Interviewer: A lone tyrosine sits on a loop beside the helices of our site, on a Shewanella DUF1488 domain-containing protein. The binder is a nanobody, numbered sequentially along its chain.

Target: MNQAIQFDNELTIIDNSVRFNAQQQGQVLVCVVSFADLQALNQQLNYANEVVSSENALQVFESLRFDIEELAEQQILDEQVNGQGEVHISA

Starting binder: QVQLQESGGGLVQAGGSLRLSCAASGSIIERYHVGWYRQAPGKQRELVAVIGGDLPNYADSVKGRFTISRDNAKNTVYLQMDSLRPEDTAVYYCNALRIVRPEDNYWGQGTQVTVSS

In silico complex, binder last:
């Protein structure tokens, strides 16, 4: 696959969402997953029902990182990027 | 396909310890949510512990006694079981799953843990 998508490890919290960067062919895309979507993803594991807030969002994200990155990759490859160059990931 | 092989079960006295191993092949286990489940005779299989990334989660019945961990270099997940009780007697199964790929849900064959009173 000559168009591998790479993800930065750094996370920021803005507007009840976790933001992180993806790179495709040198182009940076901002990925966004809301706390509500983190909670919905976490609940699919059937053992996690914690409310996601700024206090635990990064820990929850890290537990789901590979699932979230795969969702983001699929959206980027499907060209589902908004008009501001953002990839909004939903559960 | 992911193949999971449990080991480390056996017979132990109450209050003793065992360490279970779940060795994976066919894929990199780091990307999975890996869990231990157990099934006692006549009971439904129940969650014991699970780890995703570096975040463990435990059933209430084992909190403080069991510890799940992952060694990505060995592609292996461990369950350290301390302060064992006869109620912990069961077949313990390893499970690996991905949320976003429901077809990626794999089980080992199980290892027996017997805790004598």
């Amino acid at each position: 696959m000559n168009q591998a998508i790479q993800f930065d490890n750094e996370l920021t919290i803005i507007d009840n969402s976790v933001r992180f960067n993806a790179q495709q062919q040198g182009q940076v895309l901002v990925c966004v997953v809301s706390f509500a979507d983190l909670q919905a993803l976490n609940q699919q594991l059937n053992y996690a029902n914690e409310v996601v807030s700024s206090e635990n969002a990064l820990q929850v994200f890290e537990s789901l990182r590979f699932d979230i990155e795969e969702l983001a990759e699929q959206q980027i490859l499907d060209e589902q990027v908004n008009g501001q160059g953002e990839v909004h990931i939903s559960a | 396909q992911v193949q999971l092989q449990e080991s480390g079960g056996g017979l132990v006295q109450a209050g003793g310890s065992l360490r279970l191993s779940c060795a994976a092949s066919g894929s990199i286990i780091e990307r999975y949510h890996v869990g231990w489940y157990r099934q006692a005779p006549g009971k439904q299989r129940e969650l014991v512990a699970v780890i995703g990334g570096d975040l463990p989660n435990y059933a209430d019945s084992v909190k403080g006694r069991f510890t799940i961990s992952r060694d990505n270099a060995k592609n292996t997940v461990y369950l350290q079981m301390d302060s064992l009780r006869p109620e912990d007697t069961a077949v313990y199964y390893c499970n690996a799953l991905r949320i976003v790929r429901p077809e990626d849900n794999y089980w080992g064959q199980g290892t027996q843990v017997t805790v004598s009173s």

Designer: That is the target's Tyr47. All structures and binding effects here are computed, not measured. Replaced residues are the binder's, and their contact partners are the target's.

Interviewer: How does Glu30Phe/Gly53Ser/Asn57Ile alter the interaction? Glu30 rests on Phe66, Gly53 grazes Glu62 and Ser63, and Asn57 meets Tyr47.

Designer: It is predicted to be about unaltered, so the starting design remains the parent, our running best. Phe30 keeps Phe66 and Ser53 hydrogen-bonds to target backbone, but Ile57 only brushes Tyr47 and the binder's Leu55 loses its packing. Gains and losses may cancel.

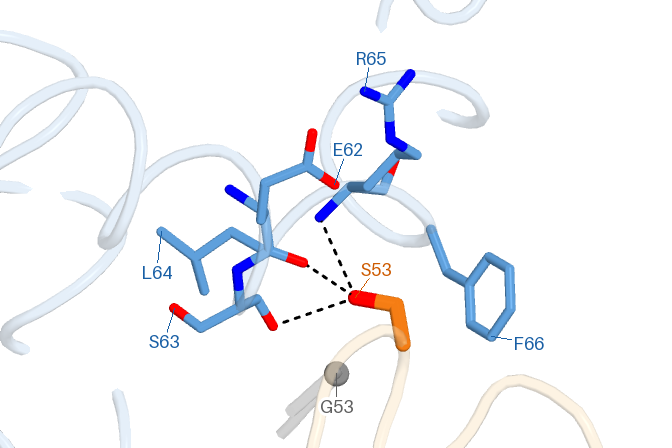
Gly53Ser near Glu62, Ser63 and Phe66, with old side chains gray, new ones orange and target residues blue. Only one of the repeated predictions is pictured each time, with dashes for its possible hydrogen bonds; some don't hold up in repeat predictions, and the text doesn't count them.

Interviewer: His33 touches Leu45 and hydrogen-bonds to Asp67, while Val100 contacts Asp67, Glu70 and Leu71. What does His33Trp/Val100Arg do to affinity?

Designer: It lowers predicted affinity sharply. No reliable pose emerges, so contacts cannot explain the loss.

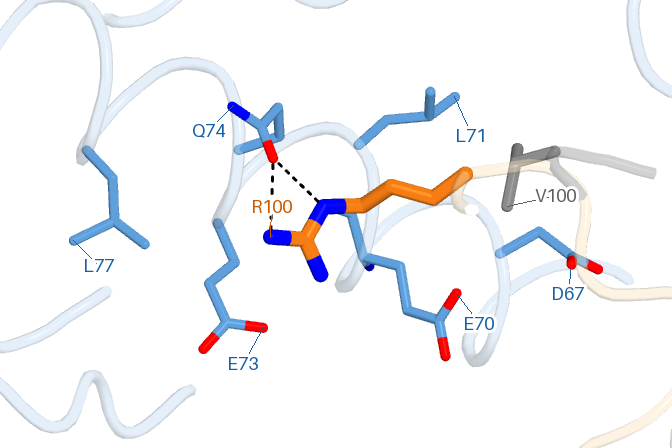
Val100Arg near the target's Asp67, Glu70 and Leu71.

Interviewer: Is binding lower or higher after Gly53Arg/Leu55Met/Ile99Pro? Gly53 skims the surface, Leu55 touches Gln59 and Ser63, and Ile99 nestles against Leu41, Gln44 and Leu45, its backbone hydrogen-bonded to Asp67.

Designer: Much lower, as modelled. Arg53 pairs with Glu62 but nears the like-charged Arg65, and Met55 disengages. Pro99 keeps the packing but lacks an amide hydrogen, and the lost backbone bond plausibly contributes.

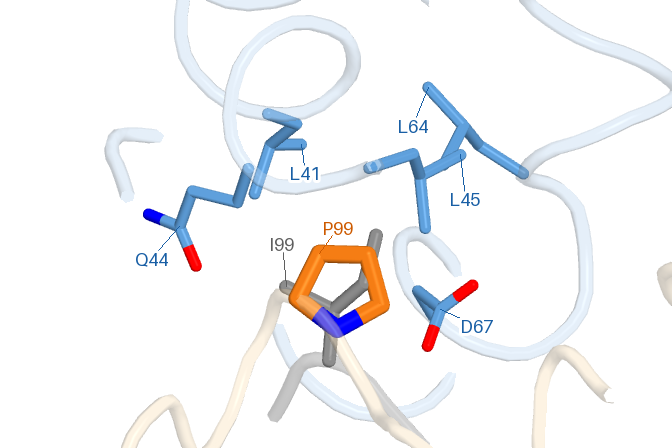
Ile99Pro near the target's Leu41, Leu45 and Asp67.

Interviewer: What happens with Gly53Ser/Ile99Arg/Val100Ile, replacing that glycine and two CDR3 residues lying against Asp67?

Designer: Predicted binding gets far weaker, with no dependable pose. Putting charge beside the target's leucines may be costly, though nothing isolates it.

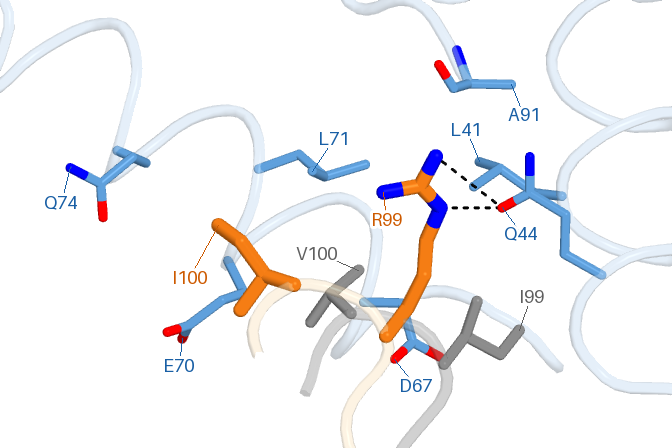
Ile99Arg/Val100Ile near the target's Leu41, Asp67 and Leu71.

Interviewer: Would Gly52Leu/Arg101Trp strengthen binding? Gly52 grazes Ser63, and Arg101 forms a salt bridge with Glu70.

Designer: No, it is expected to weaken. Leu52 reaches Ser63, Leu64 and Phe66, while Trp101 trades the salt bridge for a hydrogen bond. The binder's Leu55 leaves Gln59 and Ser63, suggesting that added bulk displaces CDR2.

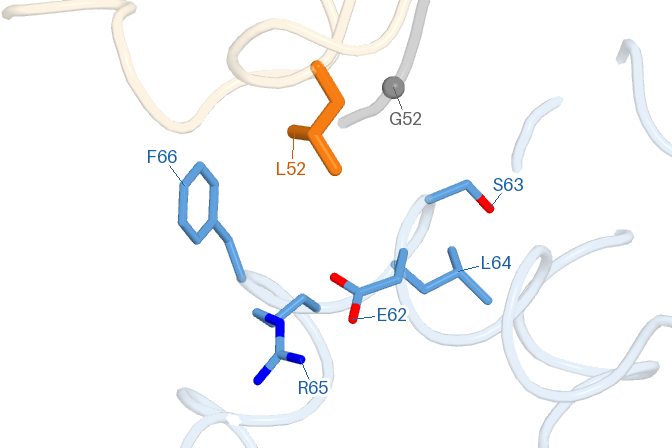
Gly52Leu near the target's Ser63, Leu64 and Phe66.

Interviewer: Is Glu30Arg/Pro56Ala a gain or a loss? Glu30 leans on Phe66, and Pro56 has no lasting contact.

Designer: Seemingly a wash in the prediction, so the parent stays. Arg30 still meets Phe66 and Ala56 stays clear, suggesting that charge at 30 matters little.

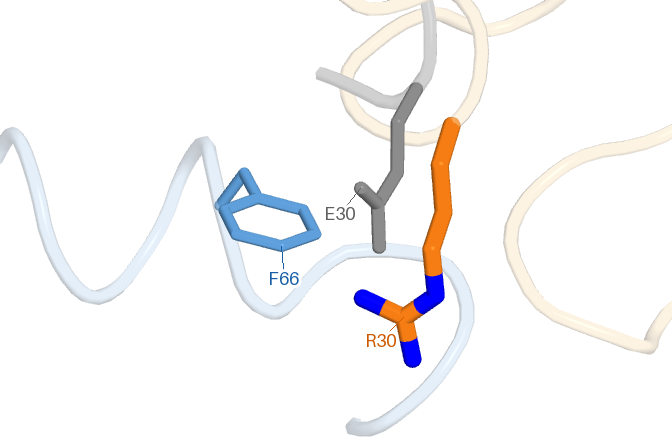
Glu30Arg beside the target's Phe66.

Interviewer: How does Gly52Leu/Asn57Thr alter the interaction, with Gly52 near Ser63 and Asn57 on Tyr47?

Designer: The computed interaction is diminished. Leu52 gains the same three partners, while Thr57 loses Tyr47. Crowding at 52 is again plausible.

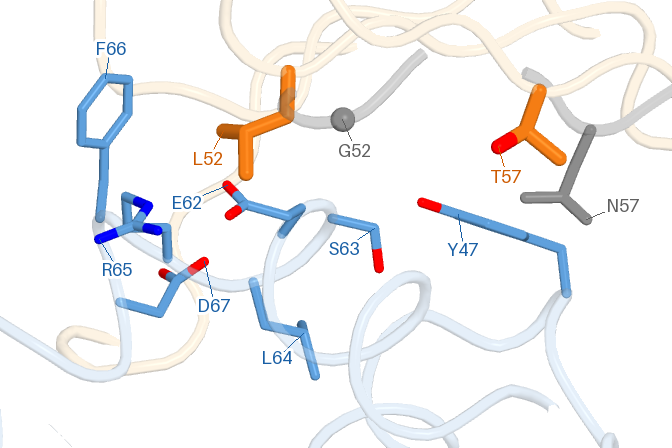
Gly52Leu/Asn57Thr near the target's Tyr47, Ser63 and Phe66.

Interviewer: What does Val50Ser/Gly52Arg/Leu97His do to affinity? Val50 touches Tyr47, while Gly52 and Leu97 just reach Ser63 and Leu45, respectively.

Designer: It lowers the predicted affinity. Ser50 hydrogen-bonds to Tyr47, Arg52 bonds to Asn42 and pairs with Glu50, and His97 hardly meets Leu45. These polar contacts may not repay the cost of shedding water.

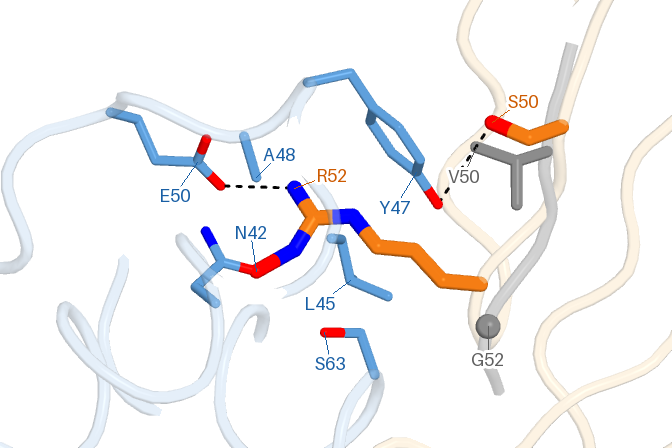
Val50Ser/Gly52Arg near the target's Asn42, Tyr47 and Glu50.

Interviewer: Is binding lower or higher after Leu97Phe/Val100Phe? Leu97 brushes Leu45, and Val100 lies against Asp67, Glu70 and Leu71.

Designer: Higher, by prediction, and this becomes the parent. Phe97 settles on Leu45, and Phe100 spans Leu41, Gln44, Asp67 and Leu71. The rings probably cover this leucine patch better, outweighing the lost salt bridge from the binder's Arg98 to Asp67. Neither earns sole credit.

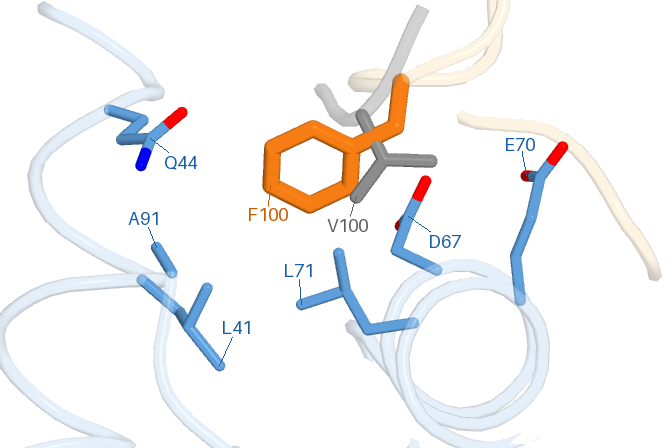
Val100Phe near the target's Leu41, Gln44 and Leu71.

Interviewer: What happens if we add Arg101Asn/Asp104Ile? Arg101 pairs with Glu70, and Asp104 has no stable partner.

Designer: Modelled binding improves, and both replacements carry forward. Asn101 hydrogen-bonds to Glu70, which Ile104 grazes. Removing a negative charge near this acidic stretch may help.

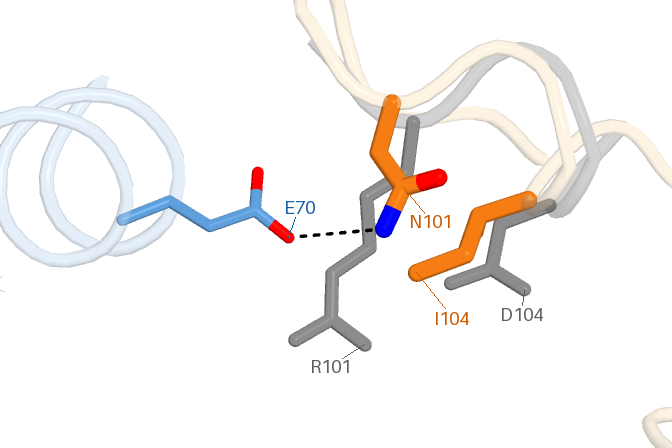
Arg101Asn/Asp104Ile beside the target's Glu70.

Interviewer: Would Asn57Thr/Asn101Asp bind more strongly? These asparagines contact Tyr47 and Glu70, respectively.

Designer: No, it is predicted to bind more weakly. Thr57 keeps Tyr47 this time, but Asp101 loses the hydrogen bond and sits close to Glu70, making repulsion the likely cause.

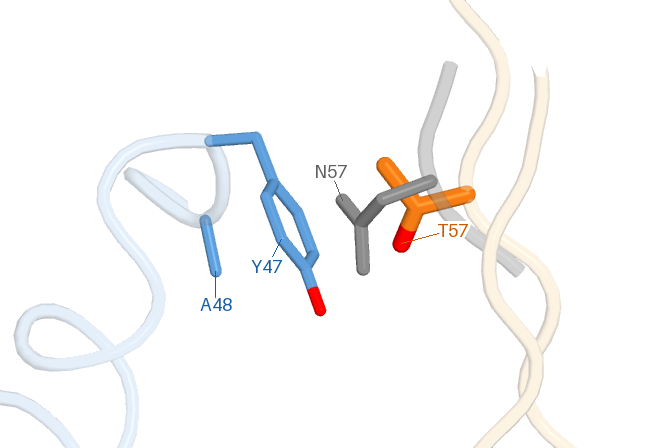
Asn57Thr near the target's Tyr47 and Ala48.

Interviewer: Is Glu30Pro/Phe100Asp/Asn101Gly a gain or a loss? Glu30 now just brushes Phe66, Phe100 covers Leu41 and Leu71, and Asn101 holds Glu70.

Designer: Seemingly a large loss in computed binding, without a trustworthy pose. An acid replacing the ring beside the target's Asp67 is one suspect.

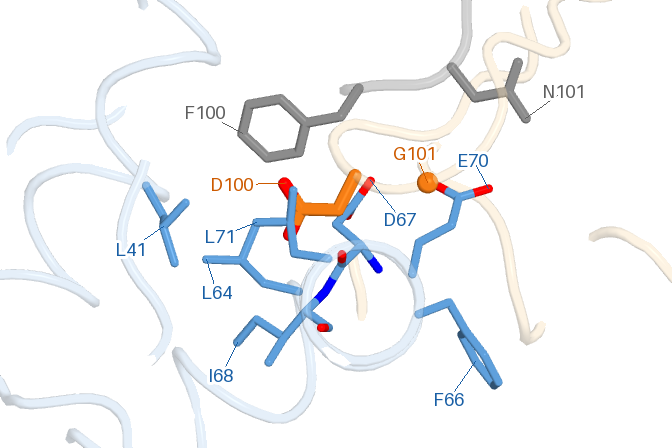
Phe100Asp/Asn101Gly laid onto the parent's pose, near the target's Asp67, Glu70 and Leu71.

Interviewer: How does Arg31Thr/Gly53Glu/Leu55Phe alter the interaction? Arg31 lies on Phe66, Gly53 skims Glu62 and Ser63, and Leu55 meets Val60 and Ser63.

Designer: It is greatly diminished in the prediction. Glu53 might repel the target's Glu62, but with the pose uncertain, that is conjecture.

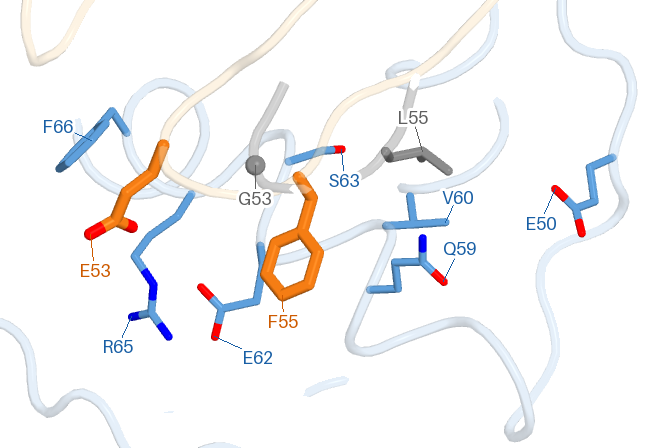
Gly53Glu/Leu55Phe near the target's Val60, Glu62 and Ser63.

Interviewer: What does His33Asn/Val50Tyr/Ile99His do to affinity? His33 and Ile99 both touch Leu45 and bond to Asp67, while Val50 now lacks a steady partner.

Designer: Expected affinity drops, and the pose shifts. Asn33 and His99 bond to Asp67, and Tyr50 to Asn46, but position 33 loses Leu45 and the binder's Leu47 and Asn57 leave Tyr47. Lost packing may outweigh the new bonds.

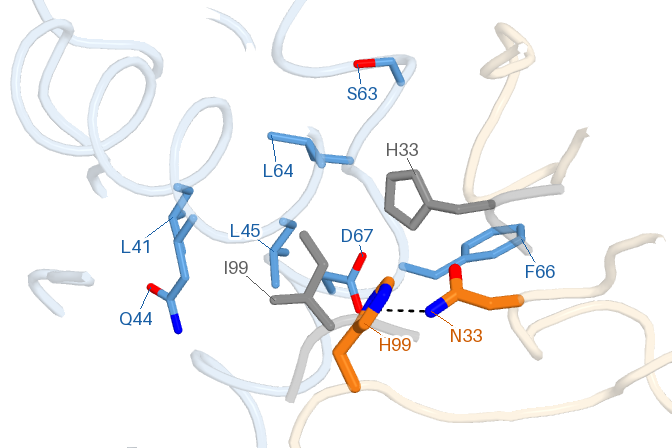
His33Asn/Ile99His near the target's Leu45 and Asp67.

Interviewer: Is binding lower or higher after Gly52Ala/Phe100Trp/Ile104Leu? Gly52 grazes Ser63, Phe100 sits on Leu41 and Leu71, and Ile104 skims Glu70.

Designer: Far lower, as computed, with no settled pose. Positions 52 and 100 may lack room for these larger side chains.

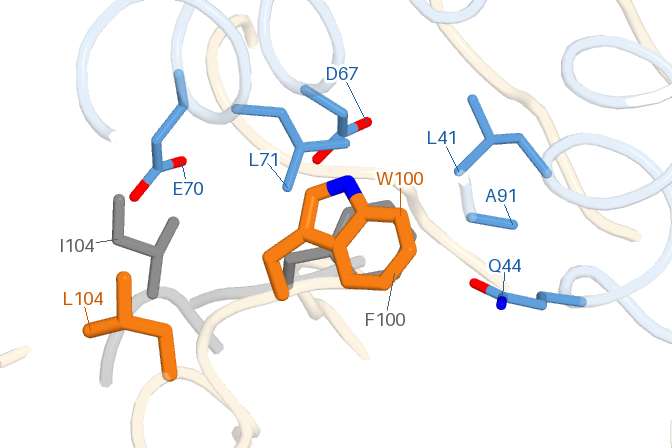
Phe100Trp/Ile104Leu near the target's Leu41, Glu70 and Leu71.

Interviewer: What happens with Asp54Thr/Ala59Leu? Asp54 scarcely reaches the target's Gln59, and the binder's Ala59 makes no regular contact.

Designer: Predicted binding gets much weaker, and no convincing pose appears. Such sparse contacts don't explain this round.

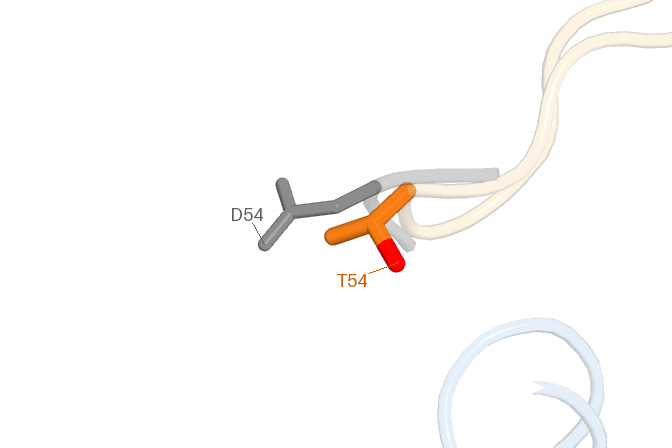
Asp54Thr, with no target residue close enough to draw.

Interviewer: Would Ile28Leu/Pro56Ala/Ala59Leu strengthen binding? None of these residues consistently touches the target.

Designer: Yes, it is predicted to, and all three are kept. Ala56 brushes Tyr47 and Ala48, while both leucines stay clear. The binder's His33 gains Tyr47 and Leu64 as its Leu47 and Asn57 release Tyr47. The effect seems indirect and can't be assigned to one replacement, since Pro56Ala also appears in a neutral round and Ala59Leu in a losing one.

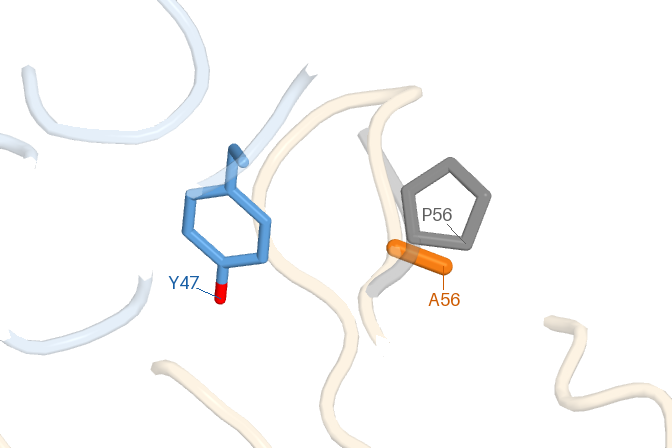
Pro56Ala beside the target's Tyr47.

Interviewer: Which design is best overall?

Designer: Ile28Leu/Pro56Ala/Ala59Leu/Leu97Phe/Val100Phe/Arg101Asn/Asp104Ile, predicted to bind far better than the start, with a confidently modelled interface.

Its sequence: QVQLQESGGGLVQAGGSLRLSCAASGSLIERYHVGWYRQAPGKQRELVAVIGGDLANYLDSVKGRFTISRDNAKNTVYLQMDSLRPEDTAVYYCNAFRIFNPEINYWGQGTQVTVSS

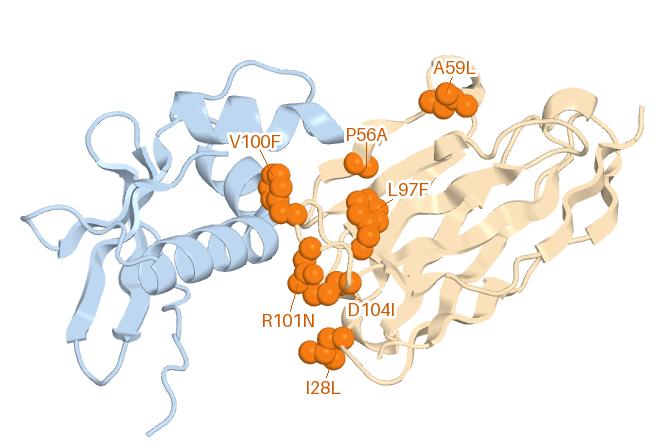
The final complex, target pale blue and binder pale orange, with side chains changed from the start as orange spheres.

Interviewer: What does this target want from a binder?

Designer: The predictions favor a hydrophobic CDR3: Phe97 and Ile99 on the target's Leu45, Phe100 across Leu41 and Leu71, and the backbone at 99 bonded to Asp67. Around it, the binder's Arg98 pairs with Glu70, Arg31 covers Phe66, and His33 hydrogen-bonds to both Asp67 and Tyr47. CDR2 cradles that tyrosine with Val50, Leu55 and backbone bonds from Ile51 and Gly52.

They disfavor enlarging Gly52, putting proline or polar side chains at 99, placing charge or tryptophan at 100, and setting an acid at 101 beside the target's Glu70. Because the replacements come in groups, each of these preferences remains an inference.